Researcher: A histidine sits on an exposed strand of this target, a FAS1-like dehydratase domain-containing protein from Dermabacter, and a minibinder lies across it.

The target is: MASPHPDFAGRVYESGPSVRVSETKIREFAAATGNTHAFTTSEEAAREAGYSAIVAPPTFLVTLAQAEEARYINDPEAGIDFSRVVHSEESFELERAIVAGDELIPTLTVEAVKQVGPHAMVTTRVDFMDHAKAHVASVRSSLVVRGEEG

The starting binder is: GVKVLKKLLKKPVDGDIEVEVKAKSDTELRARVSSKKGVLSGTVTIKSPLSLTVNFDLNEEVLKLSPEEEKKLYDKMLAAIAAMIIVEDDNN

Computed backbone of the complex, before any changes:
């Protein structure tokens, strides 16, 4: 029976390619929940406050991180059974506000693969750098992968 | 650095998400968040300058969700949390 392979702990995938923070996707993310914050929904308000464009809410970064996490999740040697996955933790660390048009270079790291009773827990981290090599943000995700005993 | 104006608005976005603030200071906020009709709930911890962590409760009802159902609730929860927080740089 497939289970998350412990040798993936510590694995670092090749960085990139760069991703661009999409204004349209920010606006769609905001609209889905009725988010009316001026910096997220009004370019004028954001620019008056000194930003070059609308500001992404911090949890918006999950959409960029999930694209990178797929490299691990879909790796046939990783042993991840999608039908058994649930999210247990999501964390976001930002060094600065992120705005539409930012170009970010992601790096995916598999931080941990642990057995927890009948289940496994896997933790990934996506670090986002700008093209000046400055760290901009990190998104960490922990998934529980149910084992057969449940 | 980033200074986050942590303004937790107790308003359910689209009426589906409830929020209960448990602790609040100048540098940290902790709240319970839950879907009104779903099974997904968790704890949000926000710290200055900016660290936001959501710890989801795991229980039998959550473990029975299909991947599609879990992702839908998960995405909705994260978007609702984002609506409660204003992010500003130190200079704003």
């Amino acid at each position: 029976m497939a289970s998350p392979h412990p040798d993936f702990a510590g694995r670092v995938y090749e960085s990139g390619p760069s991703v661009r923070v999409s204004e349209t996707k920010i606006r769609e993310f905001a609209a889905a929940t009725g988010n009316t914050h001026a910096f997220t929904t009004s370019e004028e308000a954001a620019r008056e406050a000194g930003y070059s464009a609308i500001v992404a809410p911090p949890t918006f970064l999950v959409t960029l991180a999930q694209a990178e996490e797929a490299r691990y999740i879909n790796d046939p040697e990783a042993g991840i059974d999608f039908s058994r996955v649930v999210h247990s933790e999501e964390s976001f660390e930002l060094e600065r506000a992120i705005v539409a048009g930012d170009e970010l270079i992601p790096t995916l790291t598999v931080e941990a693969v642990k057995q927890v009773g009948p289940h496994a827990m896997v933790t990934t981290r996506v670090d986002f750098m700008d093209h000046a090599k400055a760290h901009v943000a990190s998104v960490r995700s922990s998934l529980v992968v149910r084992g057969e005993e449940g | 650095g980033v200074k986050v104006l942590k303004k937790l608005l107790k308003k359910p976005v689209d009426g589906d998400i409830e929020v209960e603030v448990k602790a609040k200071s100048d540098t940290e906020l902790r709240a319970r968040v839950s879907s009104k009709k779903g099974v997904l709930s968790g704890t949000v911890t926000i710290k200055s300058p900016l660290s936001l962590t959501v710890n989801f409760d795991l229980n039998e009802e959550v473990l029975k969700l299909s991947p599609e159902e879990e992702k839908k609730l998960y995405d909705k929860m994260l978007a609702a949390i984002a609506a409660m927080i204003i992010v500003e740089d130190d200079n704003n």

Modeller: That is target His87. The binder pairs a strand with the backbone from target Ser88 to Leu94 and lays its second helix alongside. All structures, and all verdicts on whether binding rises, falls or holds, are computed rather than measured. Each variant is compared with the parent, the best design so far.

Researcher: If we introduced I85G, should we expect the binder to improve?

Modeller: No, expect no meaningful change. Binder Ile85, in a loop, only grazes target His37, so glycine has little contact to lose. The parent stays.

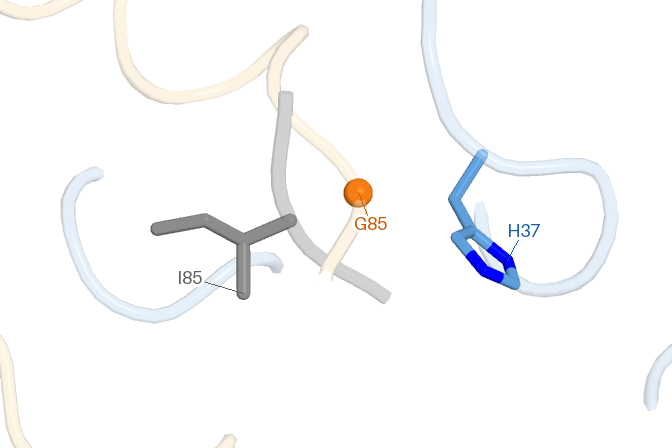
I85G near target His37, with the old side chain gray, the new one orange and target residues blue. The close-ups each come from a single predicted structure, whose polar contacts are dashed; some don't hold up in repeat predictions, and the text doesn't count them.

Researcher: Is L63W tolerated without loss of affinity?

Modeller: Yes, and predicted affinity even improves greatly. In the binder's first helix, Leu63 rests against target Val86 and Arg146. Tryptophan keeps both and reaches Val144, so its broad ring probably covers this largely nonpolar patch more fully. This becomes the parent.

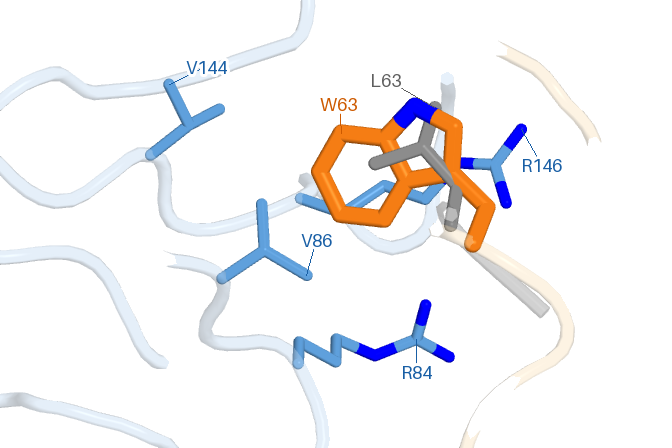
L63W with target Arg84, Val86, Val144 and Arg146.

Researcher: What's F56Y likely to do to binding?

Modeller: Likely nothing. On the binder's pairing strand, either ring lies against target His87, Ser88 and Glu89, and the backbone hydrogen bond to Ser88 persists. The hydroxyl finds no target partner, and we keep phenylalanine.

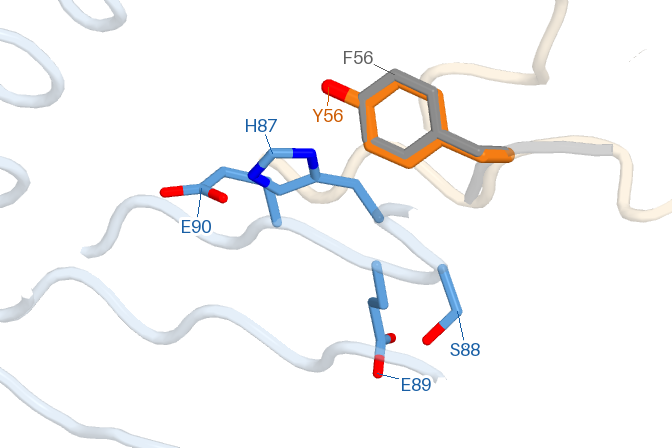
F56Y with target His87, Ser88, Glu89 and Glu90.

Researcher: Give me a call on N55I with E70Y: keep, cut, or indifferent?

Modeller: Cut; predicted binding worsens. Binder Ile55 leans on target Glu89, which asparagine only brushed. Binder Tyr70 preserves the glutamate's contacts with target Val86 and His87, hydrogen bonds included. Elsewhere binder Lys11 loses target Thr33, but the contacts don't clearly implicate either substitution.

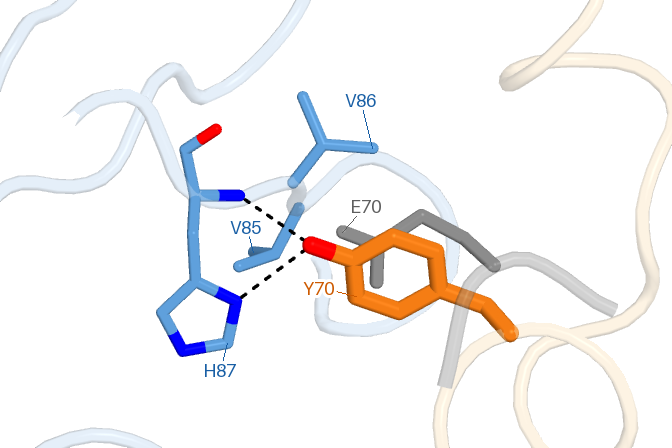
E70Y with target Val85, Val86 and His87.

Researcher: If we introduced D75K, should we expect an improvement?

Modeller: No, expect about the same binding. Aspartate and lysine on the binder's second helix both just skim target Gln66, which may be why reversing the charge matters little. The parent is unchanged.

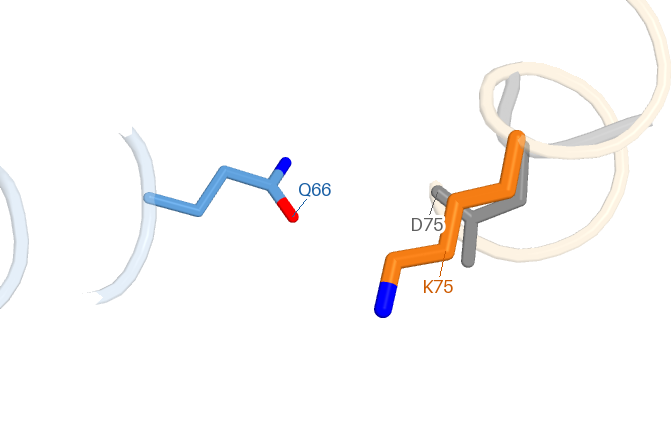
D75K near target Gln66.

Researcher: Are T53Q and W63D together tolerated without loss of affinity?

Modeller: No, a large loss is predicted, so both go. Binder Gln53 keeps threonine's contacts with target Glu89 and Ser91 and adds a hydrogen bond to Glu89. Binder Asp63 forms a salt bridge with target Arg146 but abandons Val86 and Val144. Uncovering those valines is the likelier cause, though the pair isn't separated.

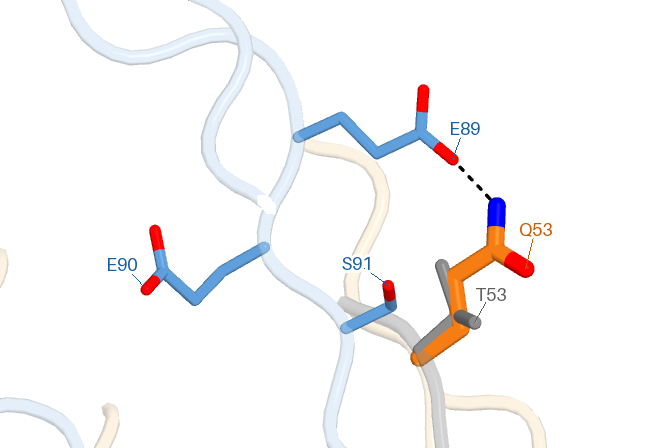
T53Q with target Glu89, Glu90 and Ser91.

Researcher: What are K76E and L78R likely to do to binding?

Modeller: Likely diminish it sharply, so neither stays. Binder Lys76 was only just within reach of target Ala32 and Thr33, and glutamate makes no lasting contact. Binder Leu78 nestled against target Thr59, Val62 and Phe92. Arginine retains only Val62 of those and pairs with target Glu90, plausibly a poor trade for nonpolar packing.

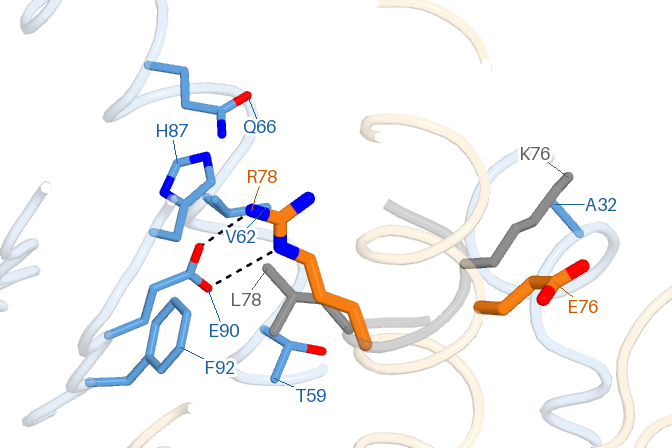
L78R and K76E with target Ala32, Thr59, Val62, Gln66, His87, Glu90 and Phe92.

Researcher: Your call on Y74F with K76Y: keep, cut, or indifferent?

Modeller: Keep; modelled binding improves, making this the parent. Binder Phe74 gives up tyrosine's hydrogen bond to target Glu90 but still touches it, along with Val62 and His87. Binder Tyr76 settles against target Ala32, which lysine hardly reached. Either substitution could be responsible.

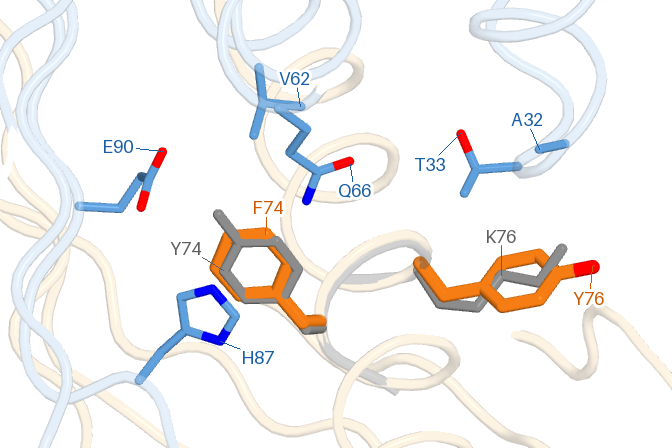
Y74F and K76Y with target Ala32, Thr33, Val62, Gln66, His87 and Glu90.

Researcher: If we introduced A83V and N92Q, should we expect the binder to improve?

Modeller: No, expect no real difference. Binder Val83 keeps target Asn35 and adds Thr33, but loses alanine's backbone hydrogen bond to His37. Binder Gln92, at the chain's end, loosens asparagine's contact with target Gly50. These shifts may offset each other, and the parent stands.

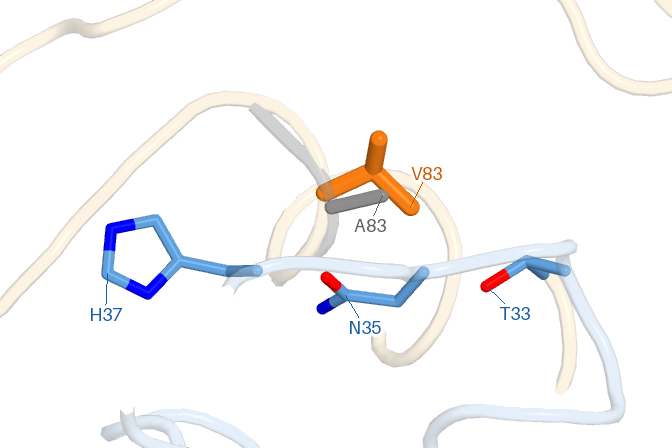
A83V with target Thr33, Asn35 and His37.

Researcher: Is K71F tolerated without loss of affinity?

Modeller: Yes, with predicted affinity essentially unchanged. Binder Lys71 hydrogen-bonds to target Gln66, whereas phenylalanine lies against target Phe82 and His87. It looks like an even exchange, so lysine remains.

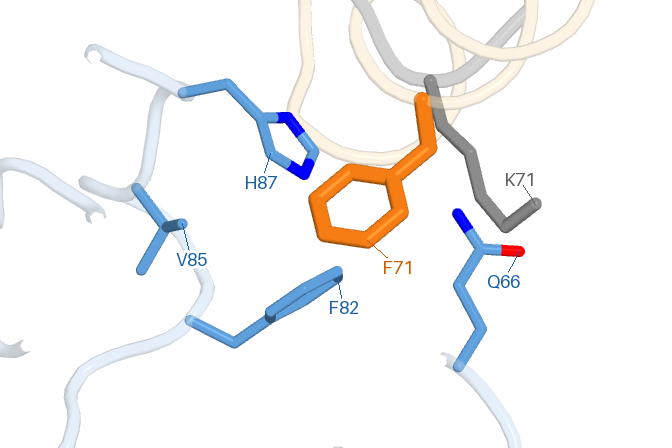
K71F with target Gln66, Phe82, Val85 and His87.

Researcher: What are W63Y and A80N likely to do to binding?

Modeller: Likely diminish it, so both are dropped. Binder Tyr63 holds target Val86 and Arg146 but falls short of Val144. Binder Asn80 meets target Thr33 more closely than alanine did, while neighbouring binder Ala79 loses its backbone hydrogen bond to Thr33. The smaller ring is a reasonable suspect, but asparagine may contribute.

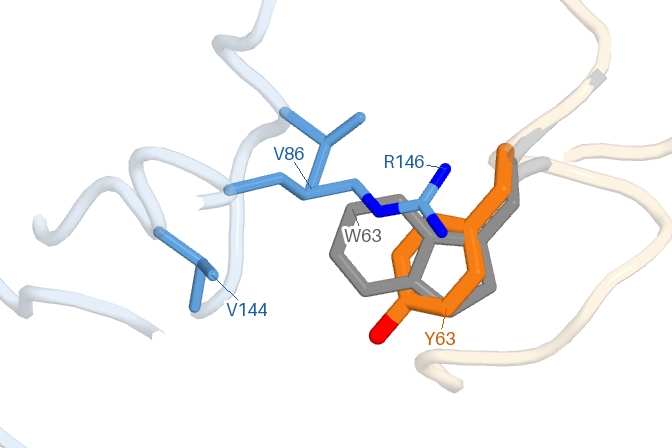
W63Y with target Val86, Val144 and Arg146.

Researcher: Give me a call on L78M with I85G: keep, cut, or indifferent?

Modeller: Keep; binding is predicted to improve, and this becomes the parent. Binder Met78 preserves leucine's contacts with target Thr59, Val62 and Phe92 and extends to Phe29. Binder Gly85 surrenders the contact isoleucine makes with target Pro58 in this background. I85G alone was neutral earlier, which points to the flexible methionine, although that was in a different parent.

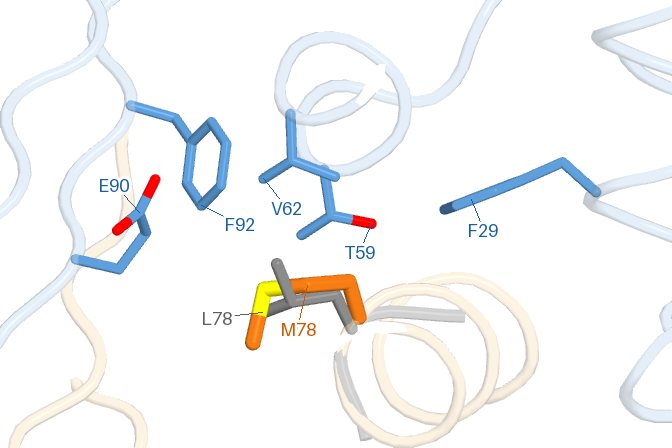
L78M with target Phe29, Thr59, Val62, Glu90 and Phe92.

Researcher: If we introduced N55E and A79Q, should we expect an improvement?

Modeller: No, expect a steep decline; neither carries forward. Replacing binder Asn55 with glutamate puts a negative charge beside target Glu89, and binder Phe56 loses touch with target Glu89 and Glu90. Binder Gln79 retains alanine's contacts with target Phe29 and Thr33. Repulsion is the apparent culprit, though glutamine can't be excluded.

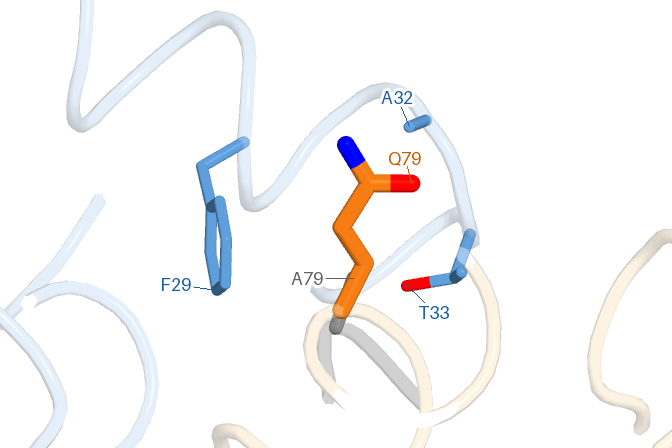
A79Q with target Phe29, Ala32 and Thr33.

Researcher: Is F74S tolerated without loss of affinity?

Modeller: Yes, predicted affinity holds about level. Binder Ser74 loses the ring's contacts with target Val62 and Glu90 and scarcely reaches His87. The contacts don't explain why that costs so little, but the ring seems dispensable. The parent keeps phenylalanine.

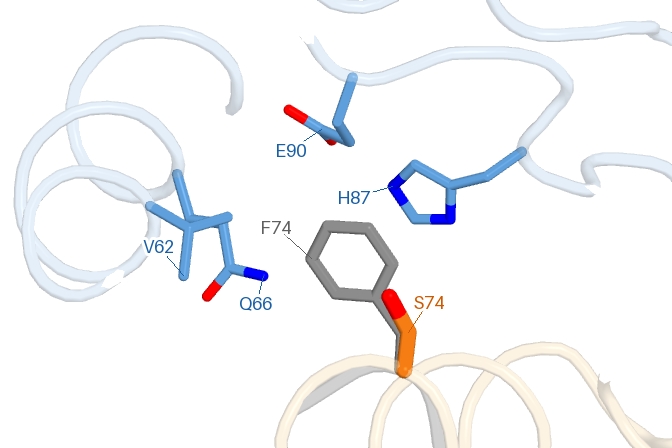
F74S with target Val62, Gln66, His87 and Glu90.

Researcher: What are V13H and I81V likely to do to binding?

Modeller: Likely weaken it, so the parent stays. Binder His13 swaps valine's contact with target Thr33 for a backbone hydrogen bond to Ala32. Binder Val81, like the larger isoleucine, touches target Thr59. Thinner packing at either position could account for the decline.

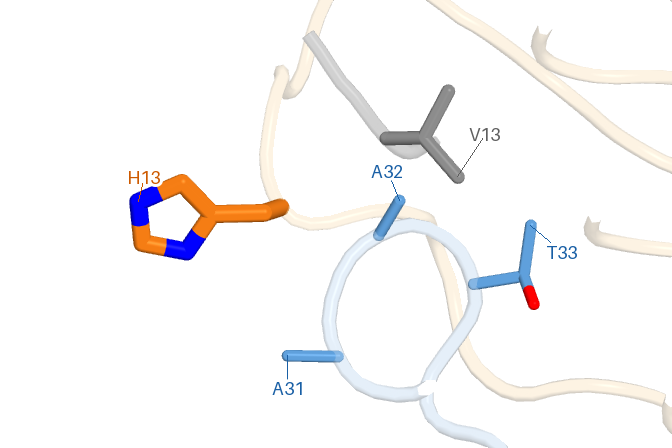
V13H with target Ala31, Ala32 and Thr33.

Researcher: And L5I with A80L: keep, cut, or indifferent?

Modeller: Cut; computed binding worsens. Binder Ile5 loses leucine's faint contact with target His37, and binder Leu80 grazes target Thr33 just as alanine did. Those contacts explain little, though nearby binder Tyr76 shifts from target Ala32 to Thr33.

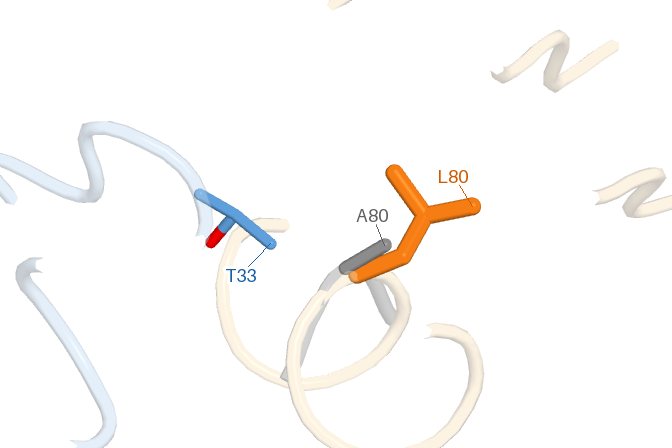
A80L near target Thr33.

Researcher: Which design comes out best?

Modeller: The one carrying L63W, Y74F, K76Y, L78M and I85G. It is predicted to bind far better than the starting design, with a confidently modelled interface.

Its sequence is: GVKVLKKLLKKPVDGDIEVEVKAKSDTELRARVSSKKGVLSGTVTIKSPLSLTVNFDLNEEVWKLSPEEEKKLFDYMMAAIAAMGIVEDDNN

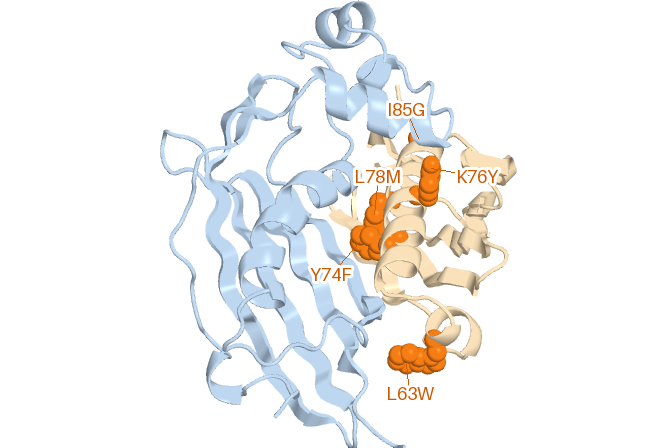
The final complex, with the target pale blue, the binder pale orange and side chains that differ from the start as orange spheres.

Researcher: So what does this target want from a binder?

Modeller: The predictions favor nonpolar coverage on both sides of a paired strand. Binder Leu50, Leu52, Val54 and Phe56 supply backbone hydrogen bonds to target Leu94, Phe92, Glu90 and Ser88, while binder Glu70 hydrogen-bonds to target His87.

The clearest preference is tryptophan at binder position 63, spanning target Val86, Val144 and Arg146. Binder position 78 appears to suit a flexible nonpolar side chain, such as methionine, reaching target Phe29, Thr59, Val62 and Phe92. Binder Tyr76 against target Ala32 may help, while binder positions 71, 74, 75 and 85 tolerate quite different side chains.

The predictions argue against trading nonpolar contacts at binder positions 63 or 78 for salt bridges, placing an acid at binder position 55 beside target Glu89, or enlarging binder Ala80. Those cautions are inferences, since each comes from variants with paired substitutions.